Client: My target is a CoA-binding protein from Betaproteobacteria.

Target sequence: MDFKALLATSKTIAVVGMSNRPDRPSFEVASVLQDGGFRIIPVNPQYAGTLILGEPCVASLADIKEPVDIVDCFRRSEDMLSVAVDAAAMSPLPKVLWMQSGVANDDAAKVARDAGMDVVQNKCLETTFLSLR

Starting minibinder: DEEYFFDDDENEEFDPRAFMRRLRRQLEHIIDVYENGGDSEEDREFFRKMVRRFLRRVRWFIERLERQAQ

Predicted structure:
Amino acid sequence: MDFKALLATSKTIAVVGMSNRPDRPSFEVASVLQDGGFRIIPVNPQYAGTLILGEPCVASLADIKEPVDIVDCFRRSEDMLSVAVDAAAMSPLPKVLWMQSGVANDDAAKVARDAGMDVVQNKCLETTFLSLR
Amino acid sequence: DEEYFFDDDENEEFDPRAFMRRLRRQLEHIIDVYENGGDSEEDREFFRKMVRRFLRRVRWFIERLERQAQ
């Protein structure tokens, strides 16, 4: 996959499993991407209706009312199948289902690929972005 | 050690070793950008944001440790 082209053509990143705690990886990664000019949509039912990094958090991917290019996932590997199903139901379809470091699920990857998304597993979007700037 | 990025358990205790590993990685990125990064106005602004965020995270960490050392 051409990560440079992906990042150059992407504007909006949904962050699934987004925490509001400054010490959590999802918060760090999202803040770096936001500084880089990406629109961040936090997705976490625990924080739905609150602001994280100044952005309204939604309960699920289904609640997002705008196009999403990358679904960046900080969920447990065993939870990723349901996330992939939700991402595959989005219209328009996101370009990539991105499973962060330590997150991998081949069943989720198959669901996403069968729907027409590219899949990244066990990789950090922050470090990928920074290495390509 | 592998990095593990699953943040959907809000009852998880603060892990200072994992946080320090991420801080170290951030520092290495800052050093690399300082030595090898571009020098456009946009590049300099992004670098300043990166450094500011890093310094705020270090301050937050120190303050957290001070409260826990009570």

Consultant: All structures and outcomes here are computed predictions, not measurements.

Client: The first step swaps E10L, H29Y and F46R into the binder. Glu10 hydrogen-bonds to target Ser19, Arg21 and Tyr47, His29 touches target Leu130, and Phe46 lies against target Asp35, Gly36, Phe129, Leu130 and Arg133. Does binding improve or worsen?

Consultant: It is predicted to worsen, with no reliable placement. Putting a charge on Phe46's partly hydrophobic patch may contribute. The starting design stays.

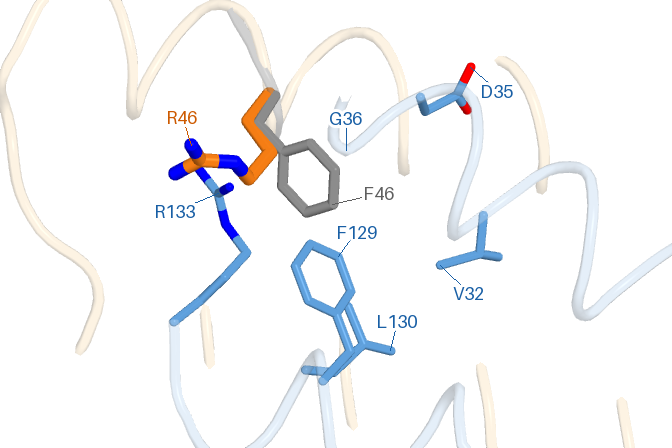
F46R overlaid on the earlier pose near target Phe129, Leu130 and Arg133, with the old side chain gray, the new orange and target residues blue. Here and below, any dashes link polar atoms that lie close in one sampled model; the description keeps to bonds found in a majority of the models.

Client: Do F5S, V33L and W60Y weaken or strengthen the association? Phe5 sits against target Pro25, Phe74, Gln100, Ser101 and Cys124, Val33 has no stable contact, and Trp60 touches target Asp23.

Consultant: They strengthen it in the prediction, and all carry forward. The binder shifts, and neither Ser5 nor Leu33 holds the target. Tyr60 reaches target Pro22 and hydrogen-bonds to Asp23, so its hydroxyl may help, though no swap is isolated.

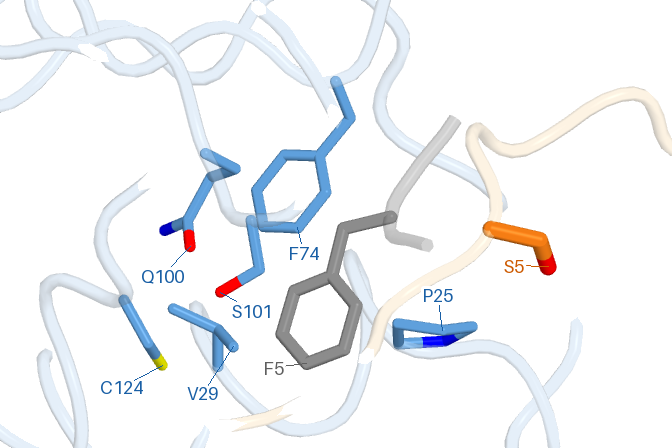
F5S near target Pro25, Phe74 and Cys124.

Client: True or false: Y4E and F6Y change binding very little. In the binder's loop, Tyr4 touches target Pro25 and Ser101, and Phe6 target Arg75 and Arg76.

Consultant: False; predicted binding improves, and both are kept. The pose shifts again. Glu4 only grazes the target, while Tyr6 settles against target Pro25, Val29, Phe74, Gln100, Ser101 and Cys124. Refilling Phe5's former site with a ring plausibly helps.

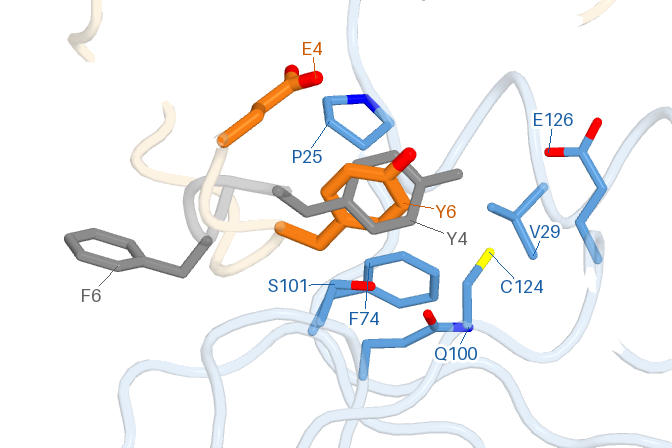
F6Y and Y4E near target Pro25, Phe74 and Ser101.

Client: Do Y6L and R64I improve or worsen binding? Tyr6 occupies that site, and Arg64, in the second helix, brushes target Asp23.

Consultant: They worsen it in the model. Neither new residue keeps a lasting contact; leucine may lack the ring's reach.

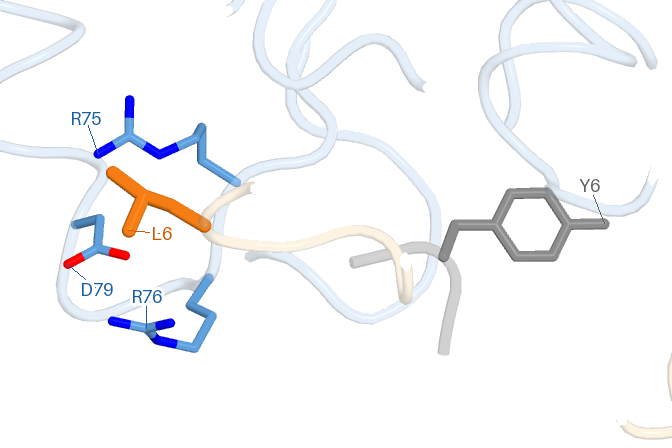
Y6L near target Arg75, Arg76 and Asp79, with the old binder overlaid on the new pose.

Client: Do R22K, E42S and F46M weaken or strengthen the association? Arg22 forms a salt bridge with target Glu28 and hydrogen-bonds to Asp23's backbone, Glu42 skims target Arg133, and Phe46 covers the Phe129 patch.

Consultant: The prediction is far weaker, without a dependable pose. Lysine offers fewer hydrogen bonds and methionine no flat face, so either could matter.

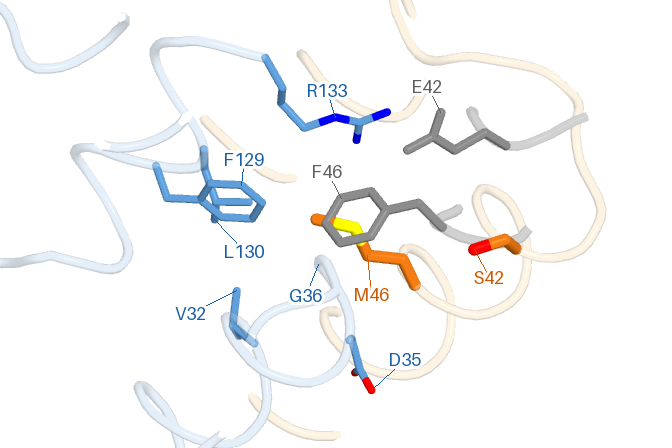
F46M and E42S near target Phe129, Leu130 and Arg133.

Client: True or false: E4Q and D8L make little difference. Glu4 grazes target Pro25 and Ser101, and Asp8 makes a backbone hydrogen bond with target Phe74.

Consultant: False; modelled binding deteriorates. Gln4 makes no lasting contact. Leu8 touches target Phe74, Arg75, Arg76 and Val103, but the hydrogen bond goes and binder Tyr6 is displaced, suggesting a costly loop rearrangement.

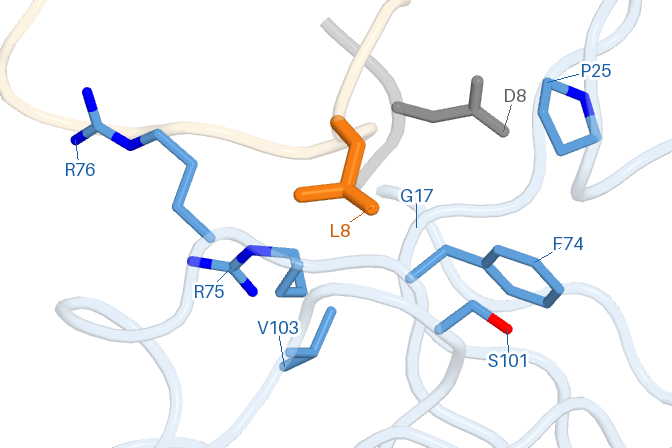
D8L near target Phe74, Arg75 and Val103.

Client: Do Y6D, F14L and H29W improve or worsen binding? Tyr6 sits by target Phe74, Phe14 by target Asp23, and His29 by target Leu130.

Consultant: They greatly worsen predicted binding, and the binder moves. Leu14 keeps its contact and Trp29 adds target Thr127 and Ser131, but Asp6 touches only target Arg75. Emptying the ring's site may outweigh those gains.

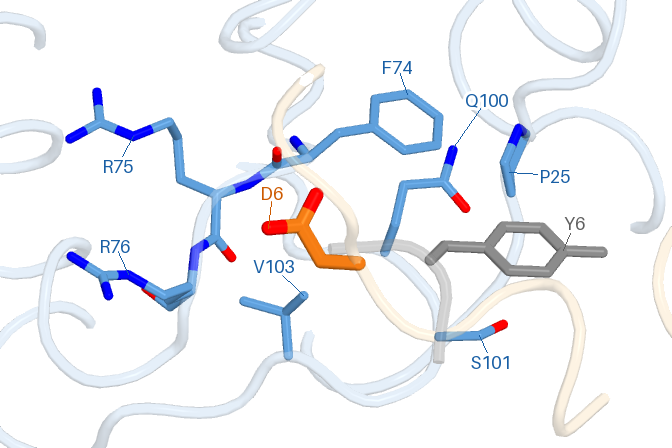
Y6D near target Pro25, Phe74 and Arg75.

Client: Does D8S alone weaken or strengthen the association? Asp8 lies against target Phe74, bonded backbone to backbone.

Consultant: It is predicted to weaken it. Ser8 loses its hold. Aspartate's charge and shape probably help seat the loop among the target's arginines.

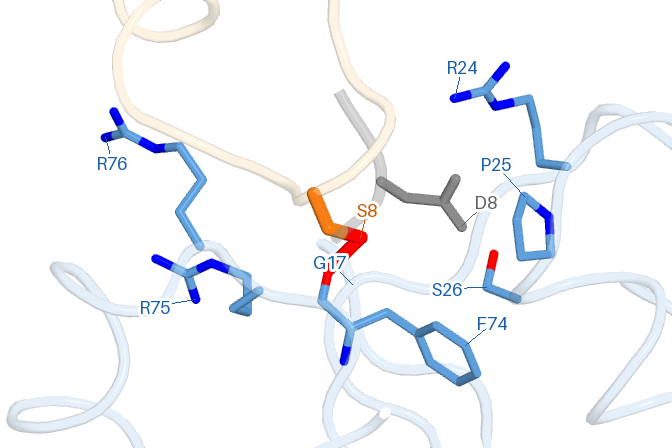
D8S near target Arg24, Phe74 and Arg75.

Client: True or false: F14M, F19N and H29L barely affect binding. Both phenylalanines rest on target Asp23, and His29 on target Leu130.

Consultant: False; predicted binding deteriorates sharply, and the placement becomes uncertain. The lost rings may support the binder's fold as well as the interface.

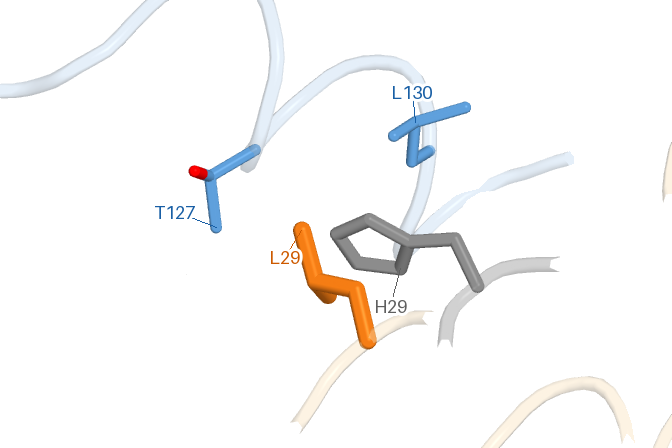
H29L near target Thr127 and Leu130.

Client: Do E12D, F46Y and Y60S improve or worsen binding? Glu12 engages target Arg21 and Arg24, Phe46 the Phe129 patch, and Tyr60 target Pro22 and Asp23.

Consultant: The model has it much worse, with no trustworthy pose. Shortening Glu12, adding a hydroxyl to Phe46 or removing Tyr60's ring could each be responsible.

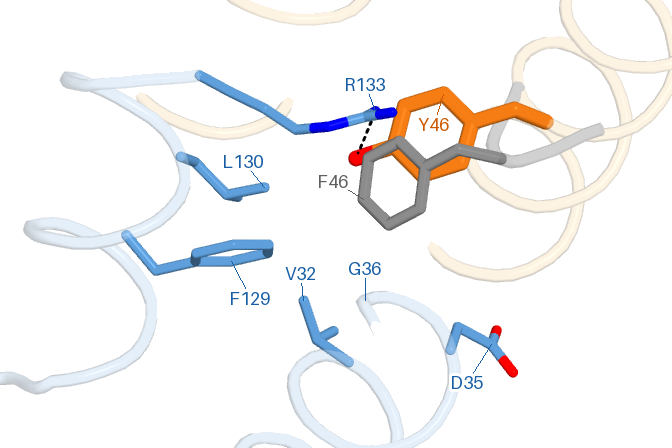
F46Y near target Asp35, Phe129 and Leu130.

Client: Does R53S weaken or strengthen the association? Arg53, in the second helix, touches target Ser31 and forms a salt bridge with Asp35.

Consultant: It strengthens the predicted association, giving a new best design so far. Ser53 hydrogen-bonds to target Asp35. A short polar side chain may fit more easily here than a long, flexible one.

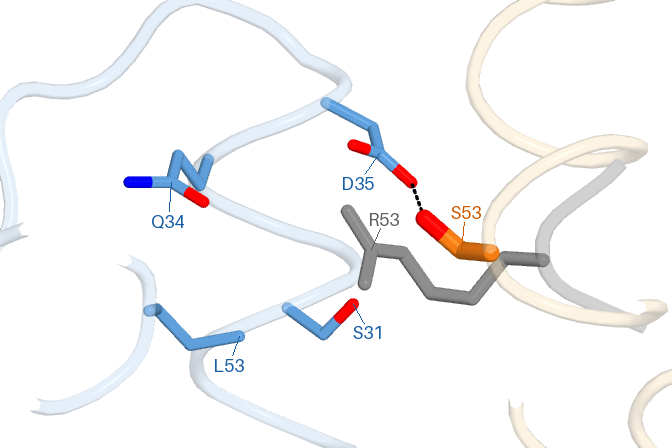
R53S near target Ser31 and Asp35.

Client: True or false: D8E and Q26R change little. Asp8 now pairs with target Arg24 and hydrogen-bonds to Ser26, while Gln26 has no stable contact.

Consultant: False; computed binding deteriorates. Glu8 turns to target Phe74 and Arg75, and Arg26 pairs with target Glu126. Meanwhile binder Asp43 loses target Arg133 and Ser53 loses target Asp35, which may cost more than the new pairs return.

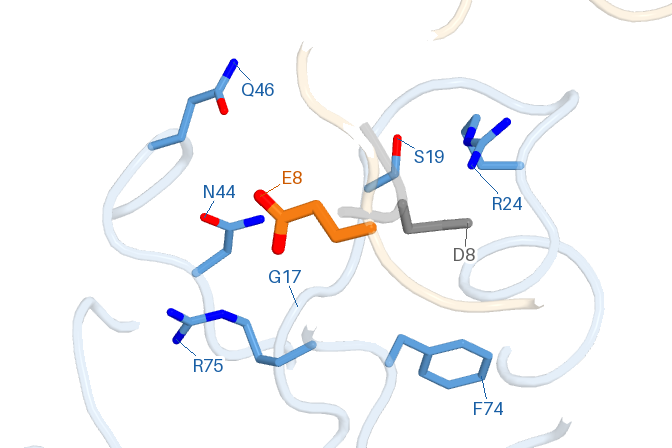
D8E near target Arg24, Phe74 and Arg75.

Client: Does Q26R with E10D improve or worsen binding? Neither Gln26 nor Glu10 holds the target in the best design so far.

Consultant: It worsens in the prediction. Asp10 hydrogen-bonds to target Ser19, Arg21 and Tyr47, and Arg26 bridges to target Glu28 and Glu126. Those gains don't explain the decline, but Ser53's lost bond might.

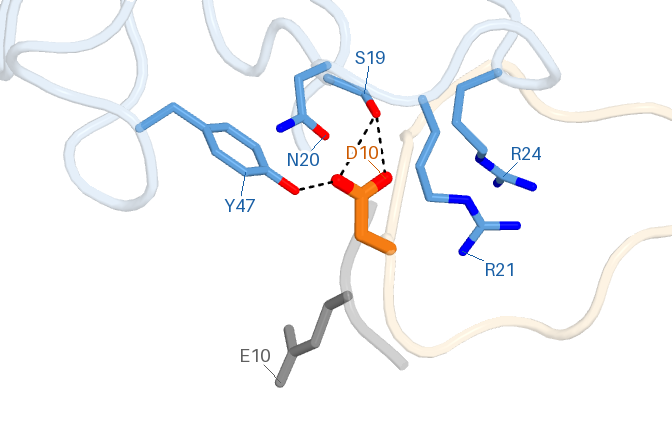
E10D near target Ser19, Arg21 and Tyr47.

Client: Do F19M and R57K weaken or strengthen the association? Phe19 touches target Asp23, while Arg57 pairs with target Glu28 and hydrogen-bonds to Pro22's backbone.

Consultant: They weaken it in the model. Met19 keeps its contact, but Lys57 merely touches target Glu28. Arginine's branched tip probably bridges both partners better.

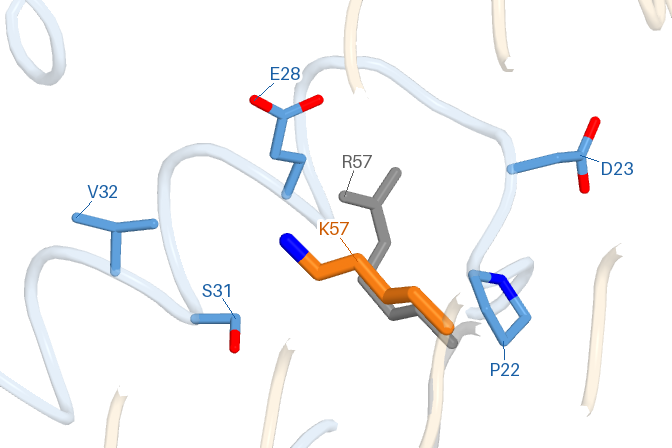
R57K near target Pro22 and Glu28.

Client: True or false: D7S, E12P and F46K have little effect. Asp7 touches target Arg76, Glu12 target Arg21 and Arg24, and Phe46 the Phe129 patch.

Consultant: False; predicted binding falls steeply, with no convincing placement. Proline may distort the loop, and lysine may clash electrostatically with target Arg133.

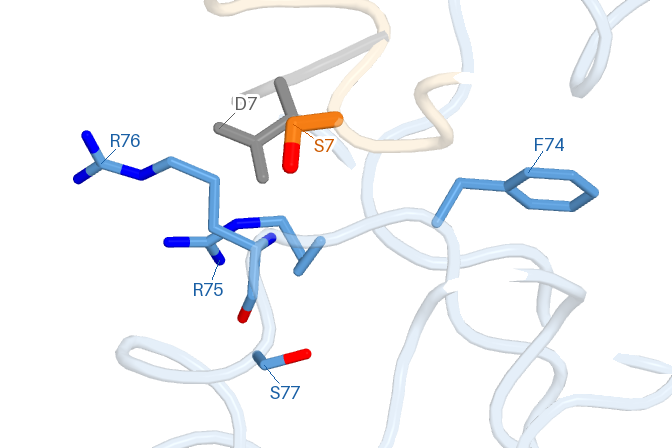
D7S near target Arg75 and Arg76.

Client: Do H29V, L33G and F46Q improve or worsen binding? His29 and Phe46 both meet target Leu130, while Leu33 makes no lasting contact.

Consultant: Predicted binding is far worse, and the pose is unreliable. Glutamine probably covers the patch poorly, and glycine may loosen the first helix.

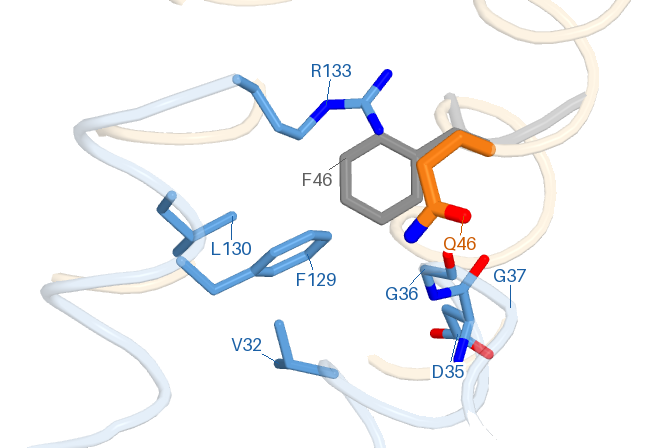
F46Q overlaid on the earlier pose near target Phe129, Leu130 and Arg133.

Client: Does Q26R alone weaken or strengthen the association? Gln26, in the first helix, has no stable partner.

Consultant: It is predicted to weaken it. Arg26 pairs with target Glu126, but Ser53 releases target Asp35, as in every variant with this swap. The new bridge may pull the helices slightly out of position.

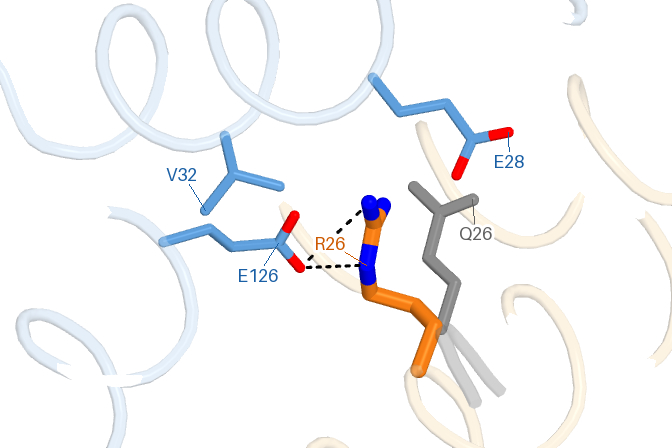
Q26R near target Glu28 and Glu126.

Client: Which design is best overall?

Consultant: The one carrying Y4E, F5S, F6Y, V33L, R53S and W60Y, with a confident modelled interface and far better predicted binding than the start.

Final sequence: DEEESYDDDENEEFDPRAFMRRLRRQLEHIIDLYENGGDSEEDREFFRKMVRSFLRRVRYFIERLERQAQ

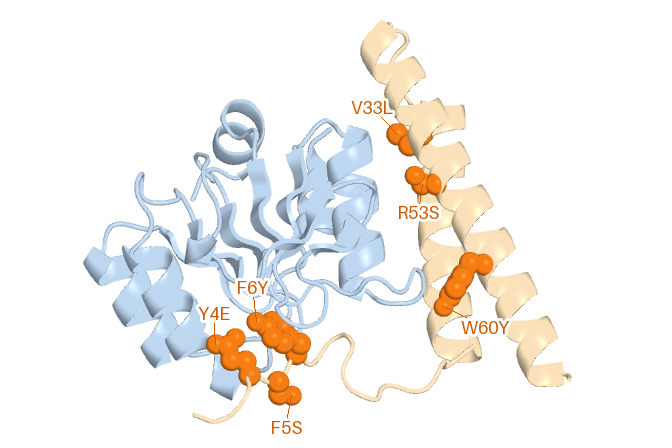
The final complex, with the target pale blue, the binder pale orange and changed side chains as orange spheres.

Client: What does this target want from a binder?

Consultant: The predictions favor phenylalanine at binder position 46, against target Phe129 and Leu130, with His29 alongside. Every variant replacing Phe46 loses its reliable pose, though always with other swaps present.

They also favor an acidic loop, with Asp8 and Glu12 at target Arg24, and Arg22 and Arg57 facing target Glu28. Binder rings at 14, 19 and 60 surround target Asp23, with Tyr60 adding a hydrogen bond. Small, polar Ser53 suits target Asp35, and binder Asp43 pairs with target Arg133. Tyr6 accompanies an earlier gain but has no steady contact in the final model, so its role is less certain.

The predictions argue against replacing Asp8, putting arginine at 26, or stripping away those rings. An added salt bridge is no gain in itself if existing contacts give way.